Replacement trials on a nanobody against RidA

The target was the bacterial enamine deaminase RidA (YjgF/YER057c/UK114 family).

Target sequence: MIKRIVIPPYDQYDLSTFVITNDLVHIGHFGGYGTKEGTLLTTIEEQMEQTLKYLEESLKEIDMSLQNIVKLTVILKNIEDFHGMHSIWEKNFDKDQYPVRTVITSDFVSDKCLVQVEGTACYK

Starting nanobody, numbered sequentially along the chain: QLQLVESGGGLVQAGGSMRLSCAASGTSDLDLMGWHRQAPGKQRELVAKIYGGSISYDDSVKGRFTISRDNTKNTVYLQMNSLKVEDTAVYYCAAGFFDPPGFEYWGQGTQVTVSS

Structure prediction before any mutation:
Amino acid sequence: MIKRIVIPPYDQYDLSTFVITNDLVHIGHFGGYGTKEGTLLTTIEEQMEQTLKYLEESLKEIDMSLQNIVKLTVILKNIEDFHGMHSIWEKNFDKDQYPVRTVITSDFVSDKCLVQVEGTACYK
Amino acid sequence: QLQLVESGGGLVQAGGSMRLSCAASGTSDLDLMGWHRQAPGKQRELVAKIYGGSISYDDSVKGRFTISRDNTKNTVYLQMNSLKVEDTAVYYCAAGFFDPPGFEYWGQGTQVTVSS
């Protein structure tokens, strides 16, 4: 069974926020260089923290949390931001609950973006 | 805090023209800006947007409305020509980023009334 979940504001694009296949949840990309108040976040630590916050809020809509994440691909604009990104990673996952992680670099559609994540979660 | 302030609305006769302006105040460098409208008893609908280097219009306003942006002032404009009674609505300025995508920030709205 395939279930497609679209959480605003993603309903303004031809994309799903999540796609669920049985117990496996496919997570579309998440980023976070702007706050809900419209402030631009300019550091990797701020953006990584906001990105995980948006992801957590979206996961709550499908009765999940960051603890359900099994894999994240972390996409960095600059490899030099690895350690700043990792410092936020350590704060957001418990010792026994680290997801599988791959870190790659890429350009983004917006030049304001320093980090995106995408990945997979699983229902328990 | 980001604020969007519309101006330029009011009363105009059918066939006339009107220009709306929307200024974004604050420190944000927004990825998209646009205009929506809501007529009495109808759902809010997109009228026009500037999205990176692209412009998009609702079919009902193509050829009559023109959206433009002055990035140095963080301001978007809507030039409305050949106005029809059906264009009567509250017009909202909207803006957002690509992550999360879409229009997250909204103005208070400005009334445009087109009389026959």
């Amino acid at each position: 069974m395939i279930k497609r979940i679209v959480i605003p504001p993603y309903d303004q694009y031809d994309l799903s926020t999540f796609v669920i296949t049985n117990d496996l949840v496919h997570i579309g990309h998440f980023g976070g260089y702007g706050t809900k108040e419209g402030t631009l976040l300019t550091t990797i630590e701020e953006q990584m923290e906001q990105t995980l916050k948006y992801l957590e809020e979206s996961l709550k809509e499908i009765d999940m949390s960051l603890q359900n994440i099994v894999k994240l691909t972390v996409i960095l604009k600059n490899i030099e931001d690895f350690h700043g990104m990792h410092s936020i990673w350590e704060k957001n996952f418990d010792k026994d609950q680290y997801p599988v992680r791959t870190v790659i670099t890429s350009d983004f559609v917006s030049d304001k973006c320093l980090v995106q994540v995408e990945g997979t979660a699983c229902y328990k | 805090q980001l604020q969007l302030v519309e101006s330029g609305g009011g009363l105009v006769q059918a066939g006339g023209s009107m220009r709306l302006s929307c200024a974004a105040s604050g420190t944000s460098d927004l990825d998209l800006m646009g205009w929506h409208r809501q007529a009495p008893g109808k759902q809010r609908e997109l009228v026009a947007k500037i999205y990176g280097g692209s412009i998009s219009y609702d079919d009902s306003v193509k050829g009559r409305f023109t959206i433009s942006r002055d990035n140095t002032k963080n301001t978007v404009y809507l030039q409305m020509n050949s106005l029809k009674v059906e264009d009567t609505a509250v017009y909202y300025c909207a803006a957002g980023f690509f992550d999360p995508p879409g229009f997250e920030y909204w103005g208070q709205g400005t009334q445009v009334t087109v009389s026959s």

All structures and binding outcomes here were computed, not measured.

Trial 1. Y51S shortened a CDR2 side chain. The starting binder, the first reference, could not be placed reliably on the target, so none of its residues had known contacts. Versus the reference, Y51S was predicted to bind about equally well. S51 made no lasting contact, and the replacement was dropped.

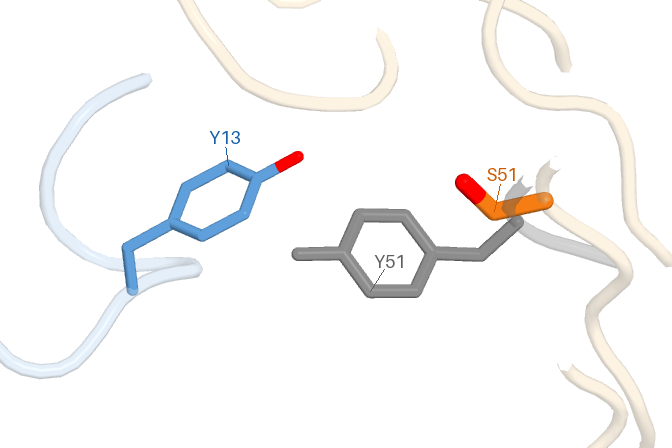
Y51S beside target Y13, with the old side chain gray, the new one orange and target residues blue. Only one of the repeated predictions is pictured each time, with dashes for its possible hydrogen bonds; the discussion ignores those that don't recur across predictions.

Trial 2. D31Y exchanged a CDR1 acid for an aromatic ring. It appeared inconsequential for predicted binding. The pose stayed uncertain, and D31 was retained.

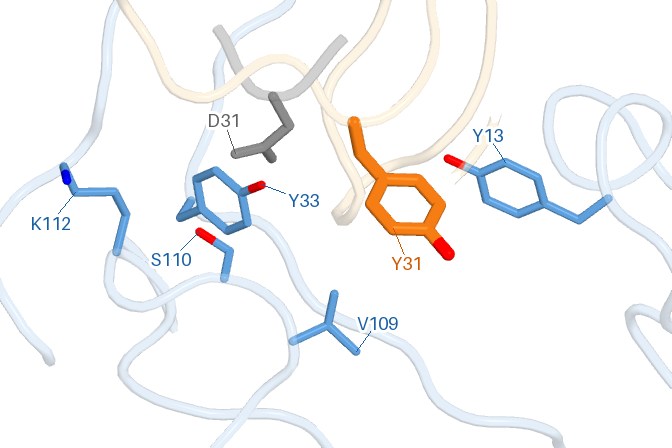
D31Y with target Y33, S110 and K112.

Trial 3. D99E lengthened a CDR3 acid by one carbon. Bearing this replacement, the binder was expected to hold the target with essentially unchanged strength. No dependable pose emerged, and D99 stayed.

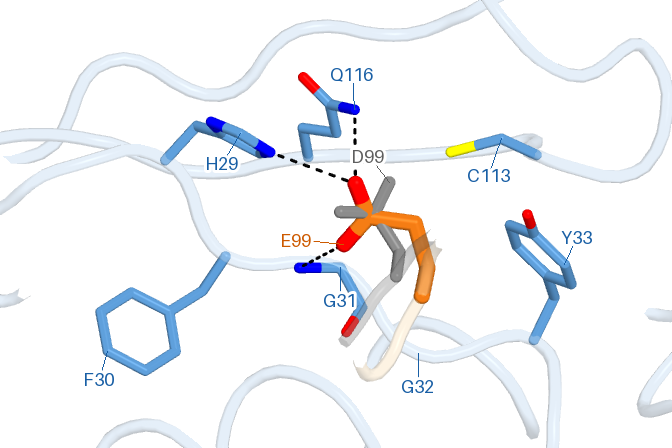
D99E with target H29, Y33 and Q116.

Trial 4. S54I in CDR2 came with F97W and F98G in CDR3. As for the consequences, modelled binding held about level. I54 found no steady partner, W97 lay against target Y33, G34, G38, T39 and L40, and the G98 backbone hydrogen-bonded to target Y33. These contacts brought no clear gain, and the set was not kept.

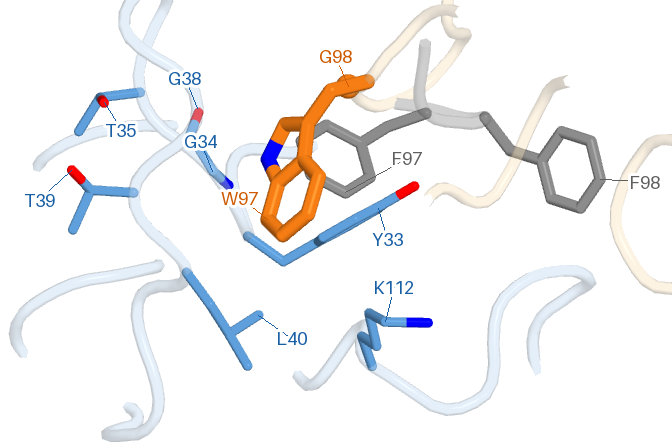
F97W and F98G with target Y33, G34, G38 and L40.

Trial 5. D29Q in CDR1 and E104A in CDR3 removed two acids, while P101F added an aromatic ring to CDR3. The computed verdict was inconsequential. The binder still could not be placed, and the reference stood.

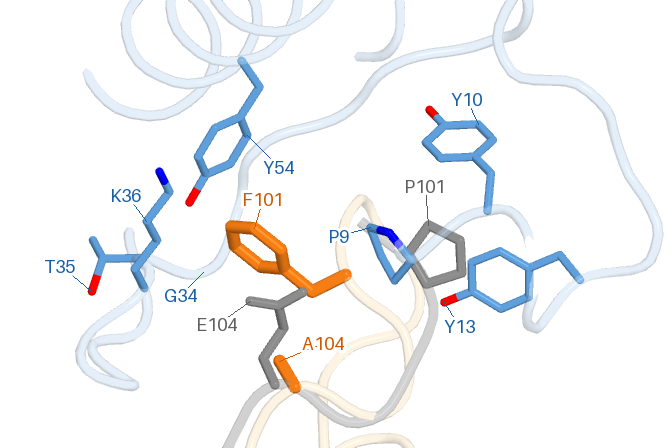
P101F and E104A with target P9, Y10, Y13 and K36.

Trial 6. F103Q made a CDR3 position polar. Versus the reference, it was predicted to bind about as well. Q103 rested against target K36, apparently to little effect, and was not retained.

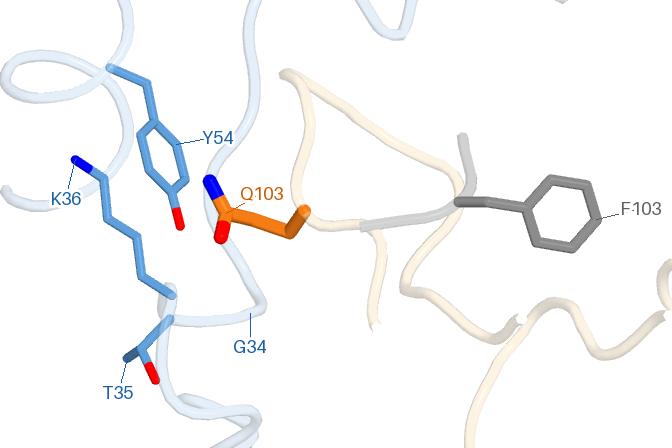
F103Q with target T35 and K36, the old binder laid onto the new pose.

Trial 7. F97T and F98I exchanged two CDR3 rings for branched side chains. The pair appeared detrimental to predicted binding and was discarded. No reliable pose was available to explain the loss.

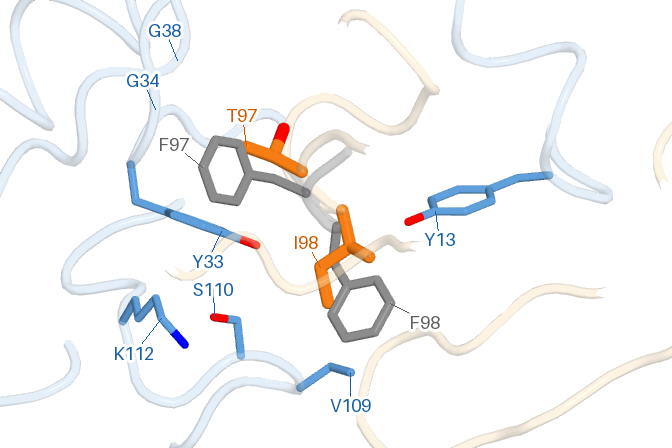
F97T and F98I with target Y13, Y33 and V109.

Trial 8. D31Y, Y51V and G102Y altered all three CDRs. Bearing these replacements, the binder was expected to bind less strongly. Its placement was unresolved, leaving the cause unknown, and the reference stood.

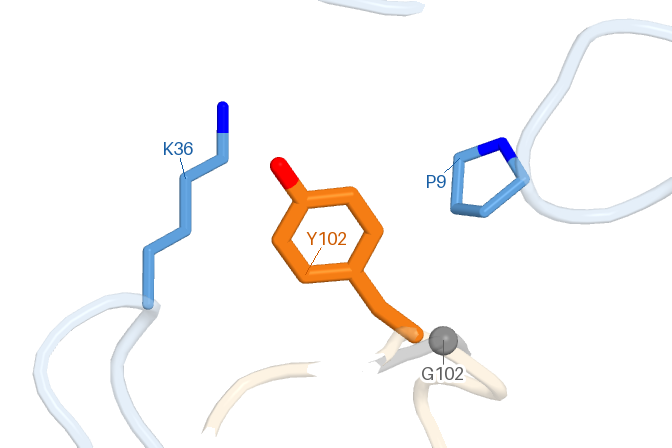
G102Y with target P9 and K36, the old binder laid onto the new pose.

Trial 9. D29K reversed a CDR1 charge, and Y51A removed a CDR2 ring. The consequence was that modelled binding worsened. There were no trustworthy contacts to interpret, and both were dropped.

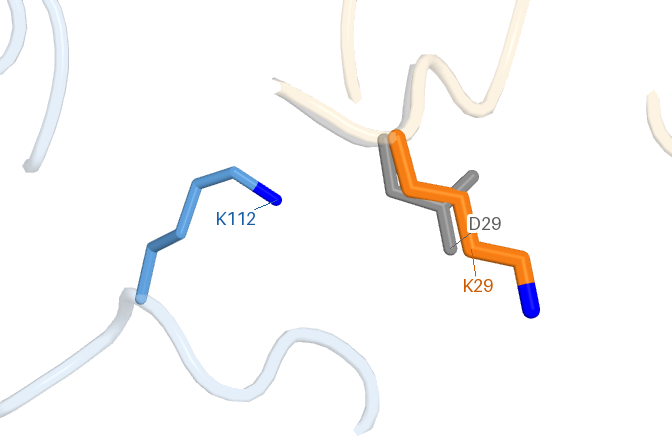
D29K with target K112, the old binder laid onto the new pose.

Trial 10. I55P in CDR2 accompanied F97Y and P101A in CDR3. The computed verdict was detrimental. No settled pose showed why, and the starting binder remained the reference.

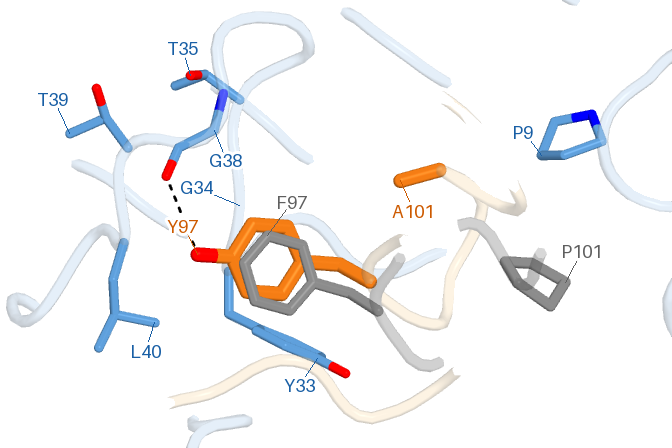
F97Y and P101A with target P9, Y33, G34 and G38.

Trial 11. G52V in CDR2 accompanied F97Y and E104A in CDR3. Versus the reference, the variant was predicted to bind better, and it became the new reference. Y97 packed against target Y33, G34 and K112 and hydrogen-bonded to the target G38 backbone, while V52 and A104 had no steady contacts. The added hydroxyl may have helped anchor CDR3, but F97Y had also been in the losing set of trial 10, and no single replacement could be credited.

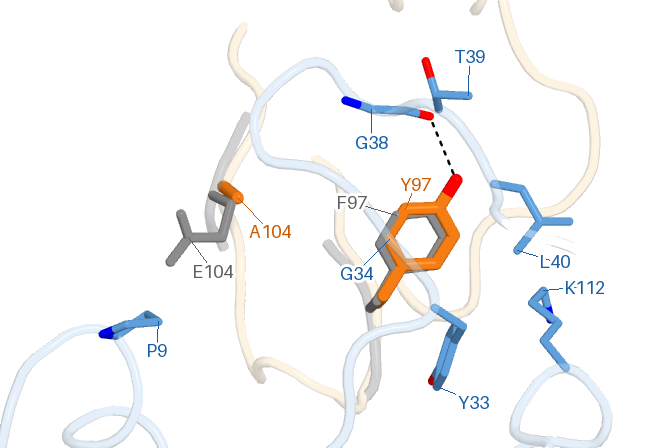
F97Y and E104A with target Y33, G34, G38 and K112.

Trial 12. D99S, G102P and Y105D all fell in CDR3. D99 had hydrogen-bonded to target H29 and Q116, packed against target G31 and Y33, and made a backbone hydrogen bond to that tyrosine. G102 had grazed target Q12 and Y13, and Y105 had hydrogen-bonded to the target T35 backbone and leaned on target G38. The set appeared severely detrimental to predicted binding and was discarded. The defined pose was lost, perhaps because polar anchors disappeared while proline constrained the loop.

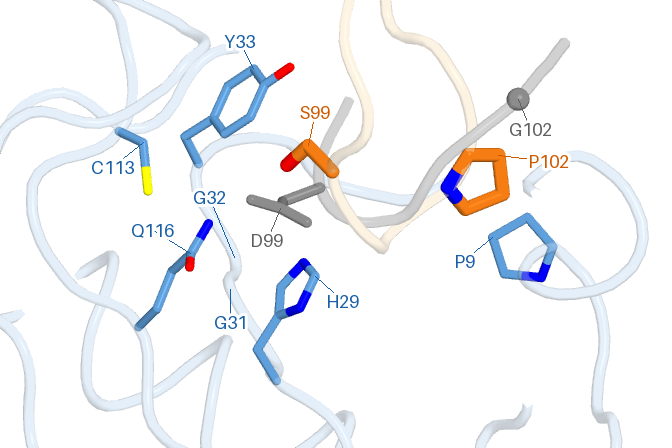
D99S and G102P with target H29, G31, Y33 and Q116.

Trial 13. D29K, Y51F and P101A were combined. D29 had formed a salt bridge and a backbone hydrogen bond with target K112, though close to the like charge of target D111. Y51 had brushed target V109, and P101 had rested on target Y10 and Y13. Bearing these replacements, the binder was expected to bind less strongly, and the reference stood. The pose became uncertain. Repulsion between K29 and target K112 was a plausible cause, consistent with trial 9, but was never isolated.

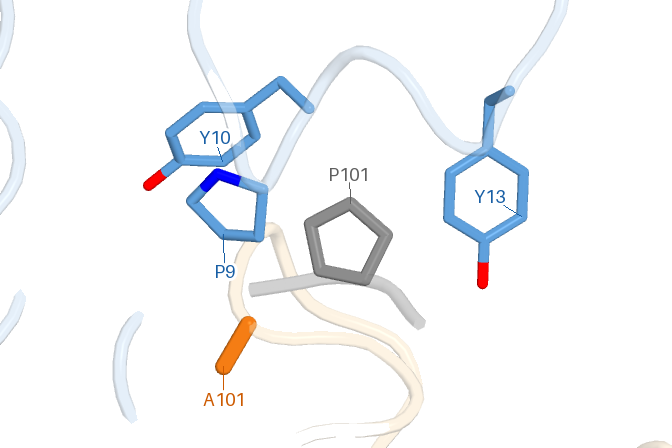
P101A with target P9, Y10 and Y13, the variant laid onto the earlier design's pose.

Trial 14. F98G removed a CDR3 ring that had packed against target Y13 and V109, at a position whose backbone hydrogen-bonded to target Y33. In consequence, modelled binding improved greatly, and the variant became the reference. G98 kept the backbone bond as the pose shifted. Binder K49 and Y51 gained hydrogen bonds to target Q12 and Y33, respectively, although Y97 lost its bond to target G38 and binder D31 approached the like-charged target D111. Glycine probably let the loop settle in a way the ring had prevented. Context seemed to matter, since F98G had brought no gain among the replacements of trial 4.

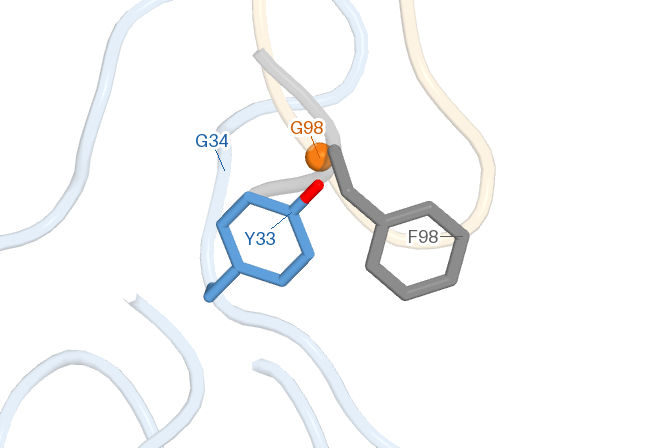
F98G with target Y33 and G34, the old binder laid onto the new pose.

Trial 15. P100M replaced a CDR3 proline that had touched target P9 and Y54. The computed verdict was detrimental, and P100 stayed. M100 kept both contacts and also reached target Y10 and F30, but the binder shifted and K49 lost its hydrogen bond to target Q12. The rearrangement may have cost more than the extra packing returned in this loop.

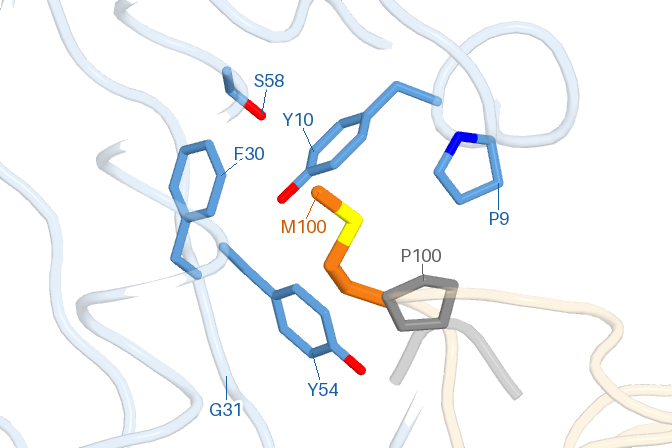
P100M with target P9, Y10, F30 and Y54.

Trial 16. P100F was paired with A104S. P100 had touched target P9 and Y54, while A104 by now lay against target G38 and T39 and shared a backbone hydrogen bond with target E37. Versus the reference, the pair was predicted to bind worse and was dropped. F100 reached the same four residues as methionine had, but S104 only grazed target K36, and the shifted pose again lacked the bond from K49 to target Q12. Either replacement could have unseated the loop.

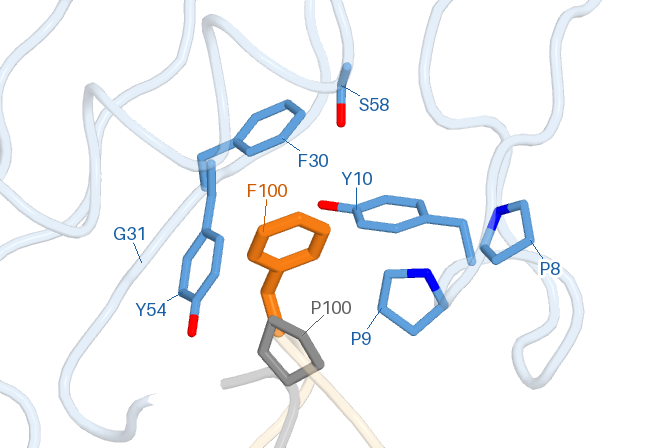
P100F with target P9, Y10, F30 and Y54.

Trial 17. G96S and G98L added side chains to two CDR3 glycines. G96 had lightly touched target G38, and the G98 backbone had hydrogen-bonded to target Y33. The pair appeared strongly detrimental to predicted binding and was rejected. S96 had no stable contact, and L98 met target Y13 but lost the backbone bond. The pose moved, and binder D31 no longer packed against target K112. Renewed bulk at 98 was a likely cause, in line with trial 14, though G96S may have contributed.

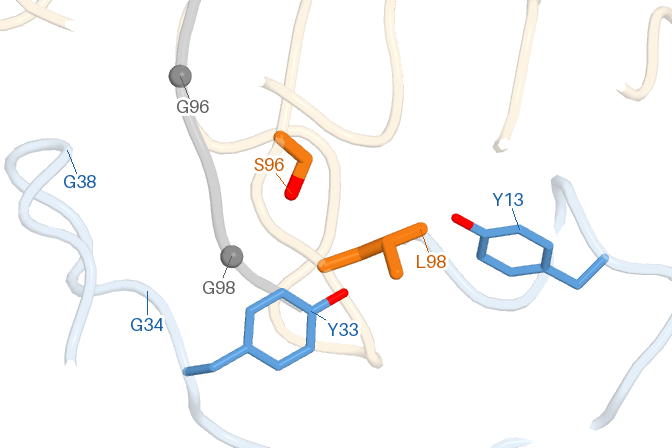
G96S and G98L with target Y13, Y33 and G38.

Trial 18. P100M and P101A replaced consecutive prolines. P100 had touched target P9 and Y54, whereas P101 had no steady contact in this reference. Bearing both replacements, the binder was expected to bind more strongly, and it became the reference. M100 packed against target P9, Y10, F30 and Y54, and A101 against target G34 and T35. In the shifted pose, K49 hydrogen-bonded to the target Q12 backbone and Y97 gained a backbone bond to target Y33. Only A101 distinguished this variant from that of trial 15, suggesting that alanine freed the loop to accommodate methionine. With P100 present, P101A had belonged to losing sets in trials 10 and 13.

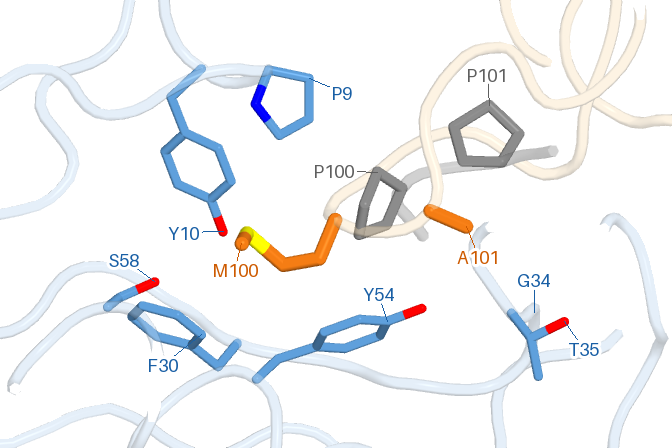
P100M and P101A with target Y10, F30, G34, T35 and Y54.

Trial 19. M100P restored proline where methionine had contacted target P9, Y10, F30 and Y54. The consequence was that modelled binding worsened, so M100 stayed. P100 reached only target P9 and Y54, and the loop's backbone hydrogen bonds rearranged. Methionine's longer reach into this aromatic patch therefore seemed useful when alanine followed it.

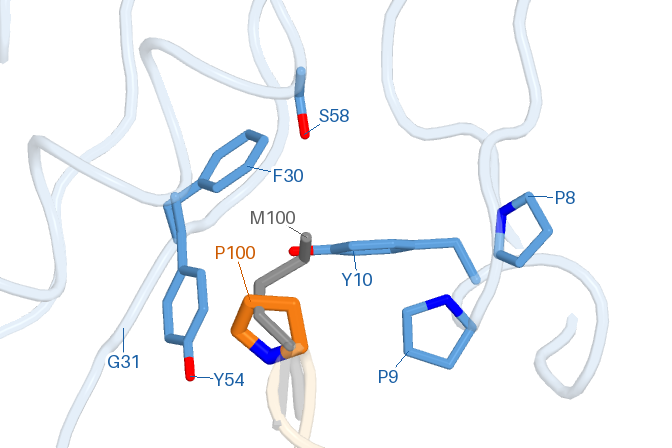
M100P with target P9, Y10, F30 and Y54.

The best design was that of trial 18, carrying G52V, F97Y, F98G, P100M, P101A and E104A. It had a confidently modelled interface and was predicted to bind far better than the start.

Final sequence: QLQLVESGGGLVQAGGSMRLSCAASGTSDLDLMGWHRQAPGKQRELVAKIYVGSISYDDSVKGRFTISRDNTKNTVYLQMNSLKVEDTAVYYCAAGYGDMAGFAYWGQGTQVTVSS

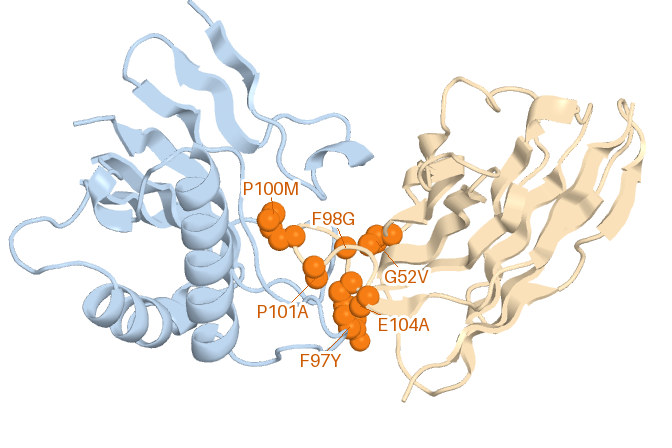
The final complex, with the target pale blue, the binder pale orange and side chains that differ from the start as orange spheres.

The predictions favored an interface led by CDR3. An aromatic Y97 lay across target Y33, G34, G38 to L40 and K112, and glycine at 98 gave the clearest single gain. A flexible, hydrophobic M100 reached target P9, Y10, F30 and Y54, helping with a small A101 beside it but not with proline. D99 and Y105 added hydrogen bonds to target Y13 and G38, respectively.

Around that loop, the favored design set acidic D29 and D31 against target K112, polar H36 and K49 against target Q12, and Y51 and V52 against target V109, although these roles rested mainly on modelled contacts. The predictions argued against bulk at 98 and against a proline at either position of the M100 and A101 pair. Less certainly, since they came only in combinations, they disfavored lysine at 29 and the joint loss of D99, G102 and Y105.